Mutating a nanobody against a peptidase A2 domain-containing protein

The target, a peptidase A2 domain-containing protein from candidate phyla bacteria: MNFPYFKIPALDPNRKWISRPVIPIRIYGPIDNIAIDALIDSGADISLFNLEIGKRLGLDFSDSQIENFLGIGGDGIAAYIYEIEVKILGMPNSIKIKAGFADSPNVIAILGQEDFFDAYRIKFEKYRNIIEINPVSRR

The starting nanobody: QVQLVESGGGLVQAGGSLRLSCAASGSILRIYLMGWYRQAPGKQRELVAAIYSRRGIYYADSVKGRFTLSRDNAKNTVYLQMNSLKPEDTAVYYCNVESYREYWGQGTQVTVSS

Here is the predicted structure of the unmutated complex.
């Protein structure tokens, strides 16, 4: 399936938009599901979401596994690890991914290598304004 | 409670045209996707065309160049102009809006006779 790039207003007055590989997904939790825009980030080891997203889904962080991630400049970010269900809007199937939920203003929603890049073949054609996403084939 | 109302389906001969409309009965905020799915007998529901907010418009390969999706923000209505219709386009067409919640129309039948 082909997705257009996400358009963000440019700061340069001669350029209307910049394009980013951001796709709309629905995330499913115990009590709710929500749609959000997420960056496809091949440089991220795992998917990361803001902790407020986890709270809205009804995730219970009182007994969650906590892992520390090194940020830029060596500062650590603690993230609660959960398995969640994610659906790309416009595609028929959902997948389960292991994701971190972090209380950091720099973390909104990113899709990383673990699980997500294993489940989809992803082709970035920015010059054509196309992100091609297909499920990996199974017999 | 918001409702989606489809109209404009019907019977048409191959090569003909139809215009589907989908009107929302109220305001829907933070829309990620607005578009049309279709489901033929014995087939899975498929995305036909969609406006992805802040991205652009998607068309399925089977309809690209023949169908045109448009939106009238003043009327809060989405249109699917379907030209050069083929018997393979015969299906129930469903309006879909994806926001915080997902919304679906009841469906409108399109039948293309050869």
């Amino acid at each position: 399936m082909n997705f257009p790039y996400f358009k963000i207003p440019a700061l340069d007055p001669n350029r209307k938009w910049i394009s980013r590989p951001v796709i709309p997904i629905r995330i499913y939790g115990p009590i709710d599901n929500i749609a959000i825009d997420a960056l496809i980030d091949s440089g991220a080891d795992i998917s990361l979401f803001n902790l407020e997203i986890g709270k809205r889904l009804g995730l219970d962080f009182s007994d969650s596994q906590i892992e520390n991630f090194l940020g830029i400049g060596g500062d650590g970010i603690a993230a609660y690890i959960y398995e969640i269900e994610v659906k790309i809007l416009g595609m028929p199937n959902s997948i389960k991914i292991k994701a971190g939920f972090a209380d950091s203003p720099n973390v909104i929603a990113i899709l990383g290598q673990e699980d997500f890049f294993d489940a989809y073949r992803i082709k970035f054609e920015k010059y054509r304004n196309i992100i091609e996403i297909n499920p990996v084939s199974r017999r | 409670q918001v409702q989606l109302v489809e109209s404009g389906g019907g019977l048409v001969q191959a090569g003909g045209s139809l215009r589907l409309s989908c009107a929302a009965s109220g305001s829907i905020l933070r829309i990620y996707l607005m578009g049309w799915y279709r489901q033929a007998p014995g087939k899975q529901r498929e995305l036909v065309a969609a406006i992805y907010s802040r991205r652009g418009i998607y068309y399925a390969d089977s309809v690209k160049g023949r169908f045109t999706l448009s939106r009238d923000n003043a009327k809060n209505t989405v249109y699917l102009q379907m030209n050069s219709l083929k018997p393979e386009d015969t299906a129930v067409y469903y309006c879909n809006v994806e926001s915080y919640r997902e919304y679906w129309g009841q469906g409108t039948q399109v039948t293309v006779s050869s």

The site is mostly target strands, spanning Met1 to Phe6, Val22 to Tyr28, Asn33 to Asp37 and Lys87, plus the loop from Leu89 to Pro92. Numbering is sequential along each chain, without an antibody scheme. All structures and binding effects here are predicted, and none is measured. Each step mutates the parent, meaning the best design so far.

Step 1 makes Y32W and Y100D. The binder's Tyr32, in CDR1, lies against target Pro24, Ala35, Ile36 and Asp37 and hydrogen-bonds to the Ala35 backbone. Its Tyr100, in CDR3, touches target Ile34 and Arg56 and hydrogen-bonds to Asp32 and, by its backbone, Arg26. The pair ranks higher and becomes the parent. Trp32 gives up the hydrogen bond but reaches target Leu89, while Asp100 keeps only the backbone bond. Binder Arg30 and Tyr37 pick up target Asp37 and Gly90, respectively, and binder Arg54 loses a backbone bond to Lys7. The larger ring may cover the hydrophobic patch better, but neither mutation is tested alone.

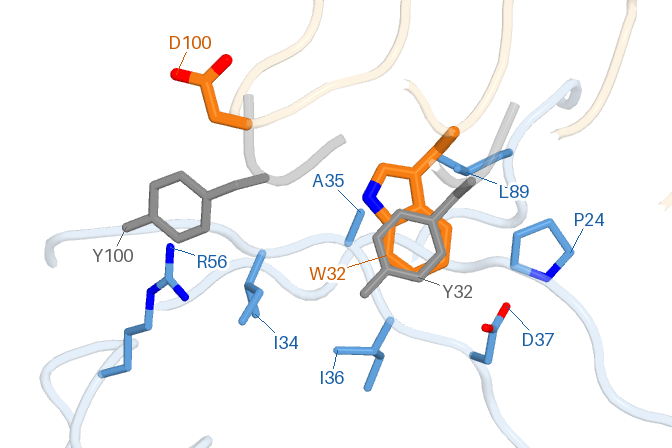
Y32W and Y100D near target Pro24, Asp37, Arg56 and Leu89, with old side chains gray, new ones orange and target residues blue. Throughout, dashed lines are the polar contacts of just the one model drawn; the text follows the consensus of the predictions, so the two can differ.

Step 2 combines L33I, Y58W, S99P and R101P. Binder Leu33 touches target Leu89, Tyr58 in CDR2 touches Met1, and the backbones of Ser99 and Arg101 bond to Arg26. This ranks far lower, with no reliable pose. The prolines may distort the CDR3 backbone that holds Arg26.

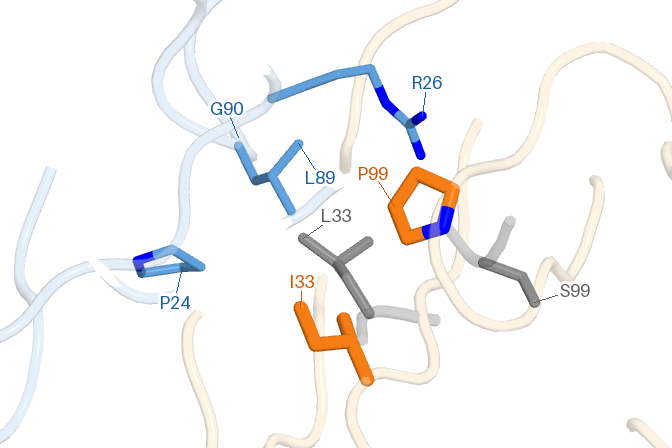
L33I and S99P beside target Pro24, Arg26, Leu89 and Gly90.

Step 3 is L33M alone, replacing the leucine that rests on target Leu89. The modelled interaction gets stronger, and the mutation stays. Met33 touches both Leu89 and Gly90, although binder Arg30 loses its salt bridge to Asp37. A longer, flexible side chain probably fits this loop better.

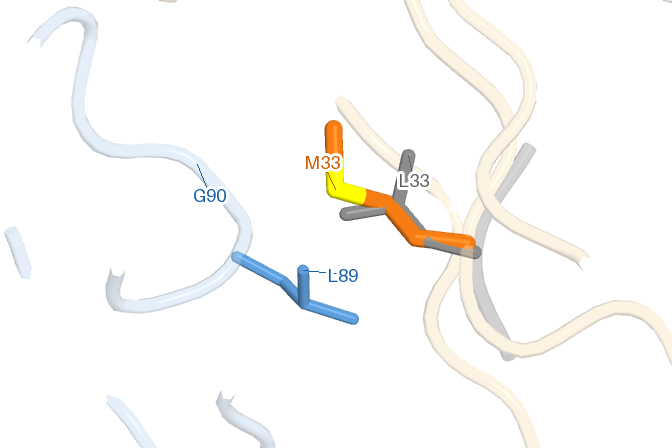
L33M with target Leu89 and Gly90.

Step 4 tries L29F, at a CDR1 position with no consistent target contact. The ranking is essentially unchanged, so the parent stands. Phe29 does not engage the target either.

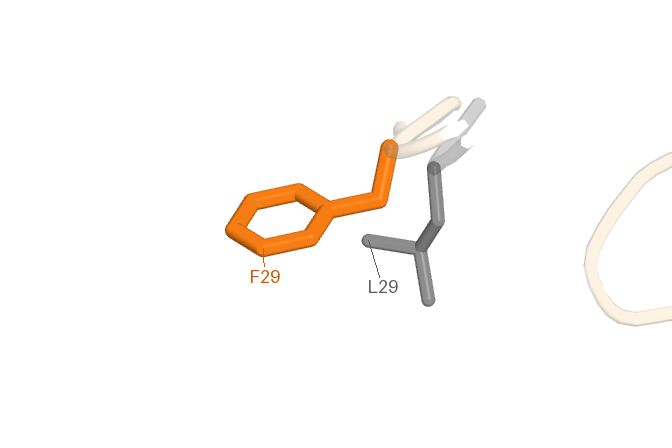
L29F, with no target residue near enough to draw.

Step 5 pairs Y58L with E102W. Besides the Tyr58 contact with target Met1, this replaces CDR3's Glu102, which touches target Arg26, hydrogen-bonds to Tyr28 and forms a salt bridge with Lys87. The variant ranks much lower and cannot be placed confidently. Removing an acid from this basic patch is a plausible cause, though Leu58 may contribute.

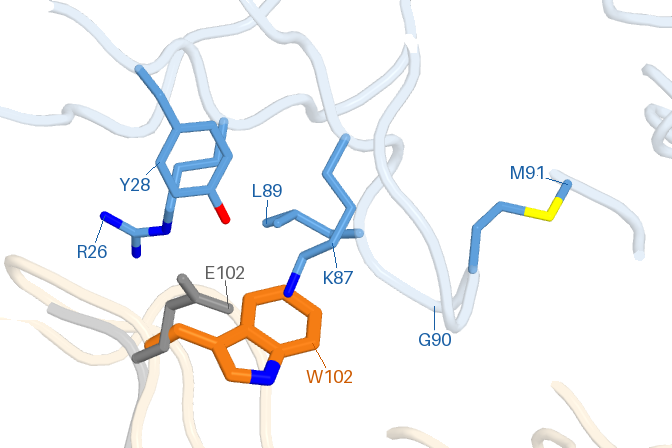
E102W overlaid on the parent's pose, near target Arg26, Tyr28 and Lys87.

Step 6 makes S53P in CDR2, where the serine has no lasting contact. The modelled interaction gets weaker. Pro53 also stays off the target, so contacts do not explain it; proline may strain the loop.

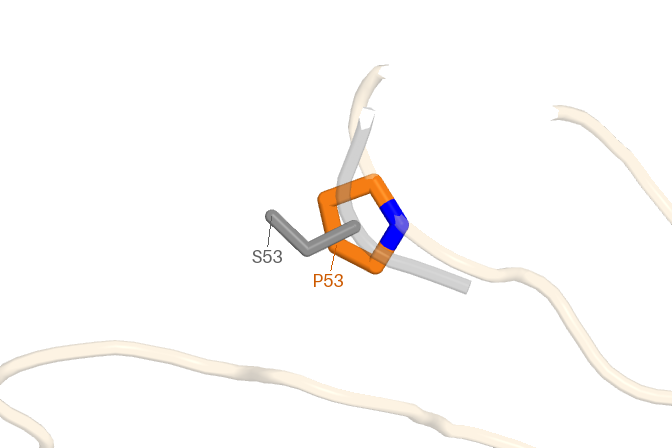
S53P, with no target residue in drawing range.

In step 7, R54W and Y58P replace CDR2 residues touching target Phe6 and Met1, respectively. They rank far lower, without a trustworthy pose. Proline could disrupt the binder's strand, or tryptophan could crowd the site.

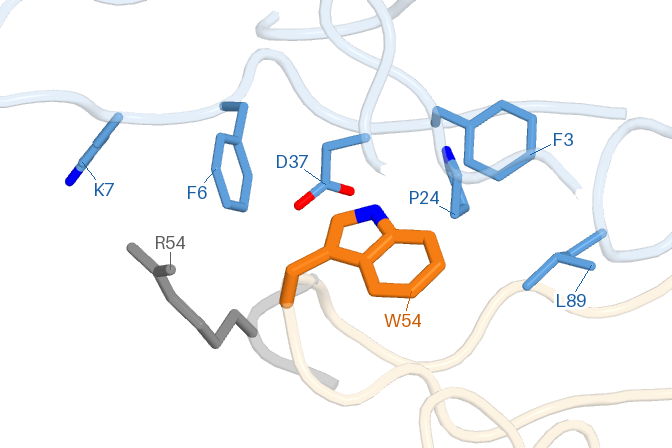
R54W overlaid on the parent's pose, near target Phe6, Lys7 and Asp37.

Step 8 brings W32E, Y52H, R55F and Y58T. Binder Trp32 covers target Ala35 to Asp37 and Leu89, and Tyr58 touches Met1. Tyr52 contacts Met1, Phe3 and Pro24 and bonds to the Leu89 backbone. Arg55 lies along Pro4, Phe6, Ile23 and Pro24, bonding to the Val22 backbone and pairing with Asp37. The ranking falls sharply, and no dependable pose emerges. Too much changes to assign blame, but Glu32 would put an acid beside target Asp37.

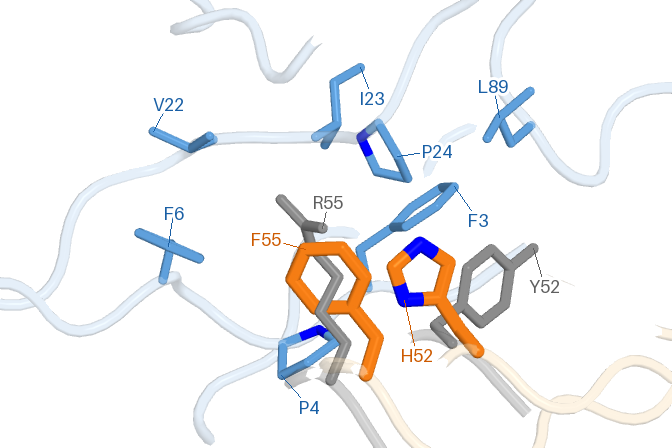
R55F and Y52H among target Phe3, Phe6, Pro24 and Leu89.

Step 9 tests R30F, Y58H, D100I and R101N. Binder Arg30 grazes target Asp37, Tyr58 touches Met1, and Asp100 and Arg101 bond to Arg26 through their backbones. The modelled interaction gets much weaker. Yet the Met1 and Arg26 contacts survive, while Phe30 sits clear of the target and binder Glu102 stops packing against Tyr28. These small shifts hardly explain the drop, though losing an acid near Arg26 might matter.

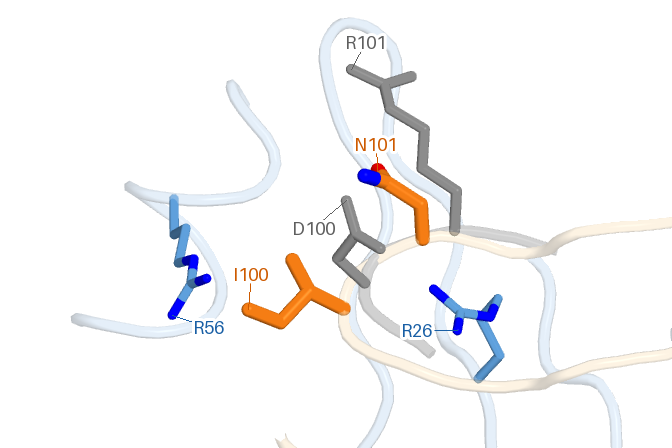
D100I and R101N with target Arg26 and Arg56.

Step 10 joins L29F, R30N, S99A and R101L. Binder Leu29 is off the interface, Arg30 brushes target Asp37, and the Ser99 and Arg101 backbones bond to Arg26. This set ranks higher and is carried forward. Ala99 keeps its bond, Leu101 only skims Arg26, and Phe29 and Asn30 make no regular contact. Binder Arg54 gains a salt bridge to target Asp37 and Arg45 reaches Pro92, while Met33 loses Gly90 and Tyr52 loses Met1. Less positive charge near Arg26 may help, but the credit cannot be divided.

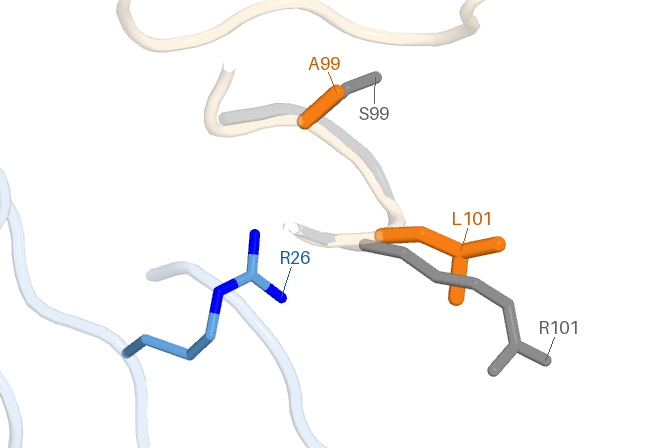
S99A and R101L beside target Arg26.

Step 11 makes R54E, Y58W, E98K and L101F. Binder Arg54 meets target Phe6 and Asp37, Tyr58 touches Met1 and Asn2, and Leu101 skims Arg26. Glu98 rests on Leu89 and forms salt bridges with Arg26 and Lys87. The result ranks far lower, its pose uncertain. Both charge reversals would turn attraction into repulsion, a likely cause.

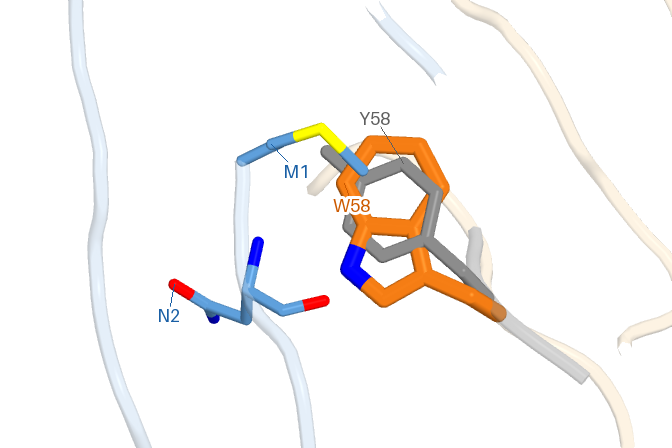
Y58W overlaid on the parent's pose, by target Met1 and Asn2.

Step 12 couples Y52I with E98K, replacing the ring against target Phe3, Pro24 and Leu89 and the acid that pairs with Arg26 and Lys87. It ranks much lower, with no convincing placement. Lys98 would face like charges, and isoleucine cannot supply tyrosine's hydroxyl bond, so either could be responsible.

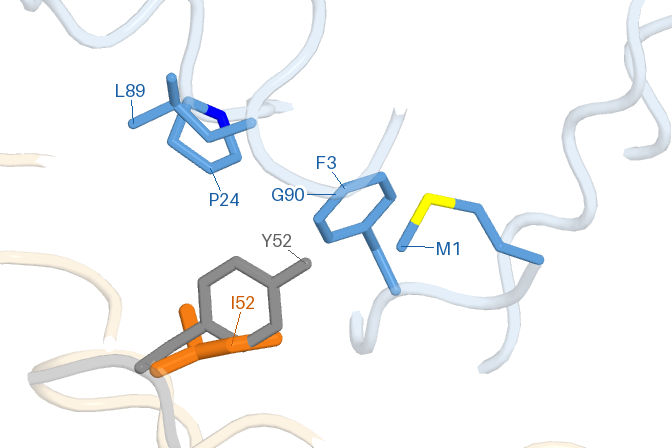
Y52I overlaid on the parent's pose, near target Phe3, Pro24 and Leu89.

Step 13 tries R55W and Y58H. Binder Arg55 spans target Pro4, Phe6 and Val22 to Pro24 and pairs with Asp37, while Tyr58 touches Met1 and Asn2. The variant ranks about level, and the parent is kept. Trp55 loses the salt bridge but retains the Val22 backbone bond and adds packing on Phe3 and Val22. His58 touches only Met1, which binder Tyr52 also regains. Extra packing may offset the lost charge pair.

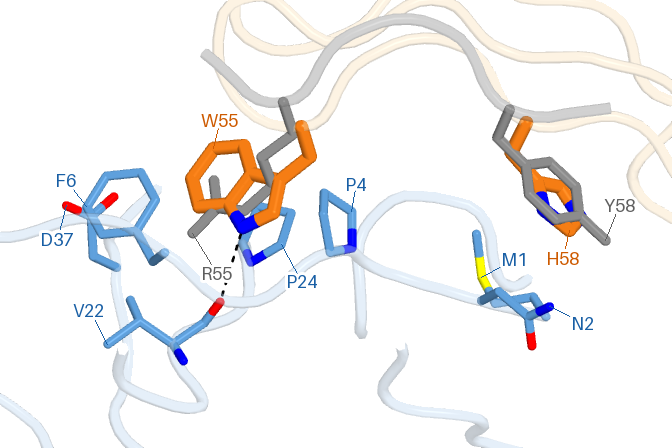
R55W and Y58H with target Met1, Phe6, Val22 and Asp37.

Step 14 makes R55I and A99L, replacing that same arginine and the alanine whose backbone bonds to target Arg26. The ranking drops steeply, and the model finds no firm pose. Isoleucine lacks the reach and side-chain hydrogen-bond donor that arginine and tryptophan share, though Leu99 could also crowd CDR3.

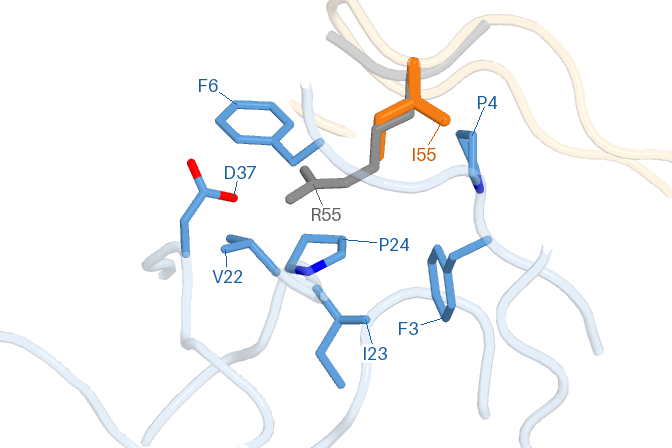
R55I overlaid on the parent's pose, among target Phe6, Val22, Pro24 and Asp37.

Step 15 turns two binder acids into amides with E98Q and D100N. Glu98 pairs with target Arg26 and Lys87, and the Asp100 backbone bonds to Arg26. The modelled interaction gets far weaker. The binder adopts a different pose, with Gln98 against target Pro9 and Asn100 making no stable contact. Since the shapes barely change, negative charge probably helps anchor CDR3.

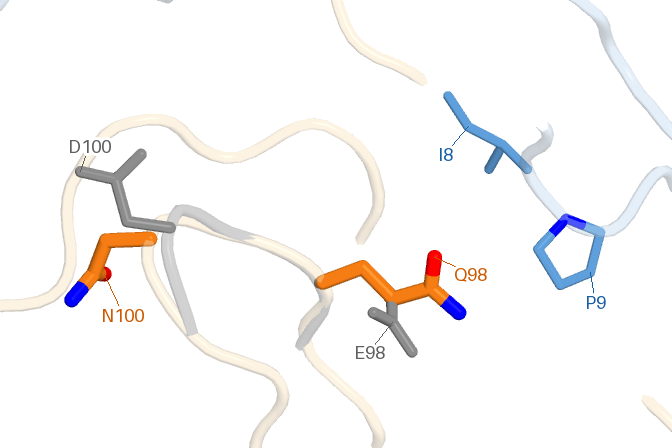
E98Q and D100N near target Ile8 and Pro9, with the parent overlaid on the variant's pose.

The best design comes from step 10 and carries L29F, R30N, Y32W, L33M, S99A, Y100D and R101L. It ranks far higher than the start, with a confidently predicted interface.

Its sequence: QVQLVESGGGLVQAGGSLRLSCAASGSIFNIWMMGWYRQAPGKQRELVAAIYSRRGIYYADSVKGRFTLSRDNAKNTVYLQMNSLKPEDTAVYYCNVEADLEYWGQGTQVTVSS

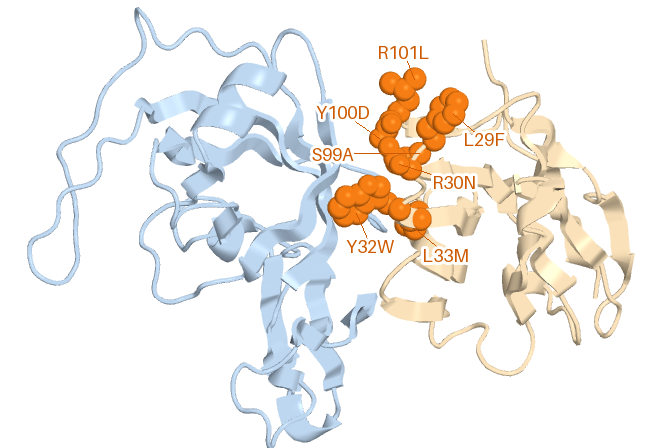
The final complex, with the target pale blue, the binder pale orange and the mutated side chains as orange spheres.

The predictions favor a binder that covers the target's hydrophobic patch around Pro24 and Leu89 with aromatic Trp32 and Tyr52 and flexible Met33, while framework Tyr37, Arg45 and Leu47 meet Gly90 to Pro92. Position 55 appears to need a large side chain that can bond to the target's Val22 backbone, and arginines at 54 and 55 complement target Asp37. In CDR3, the models favor acidic Glu98 and Glu102 facing target Arg26 and Lys87, with a small residue at 99 and Asp100 bonding to Arg26 through their backbones. They argue against proline at 53 and, less directly because the mutations come in groups, against removing CDR3's acids, reversing interface charges or putting prolines in CDR3.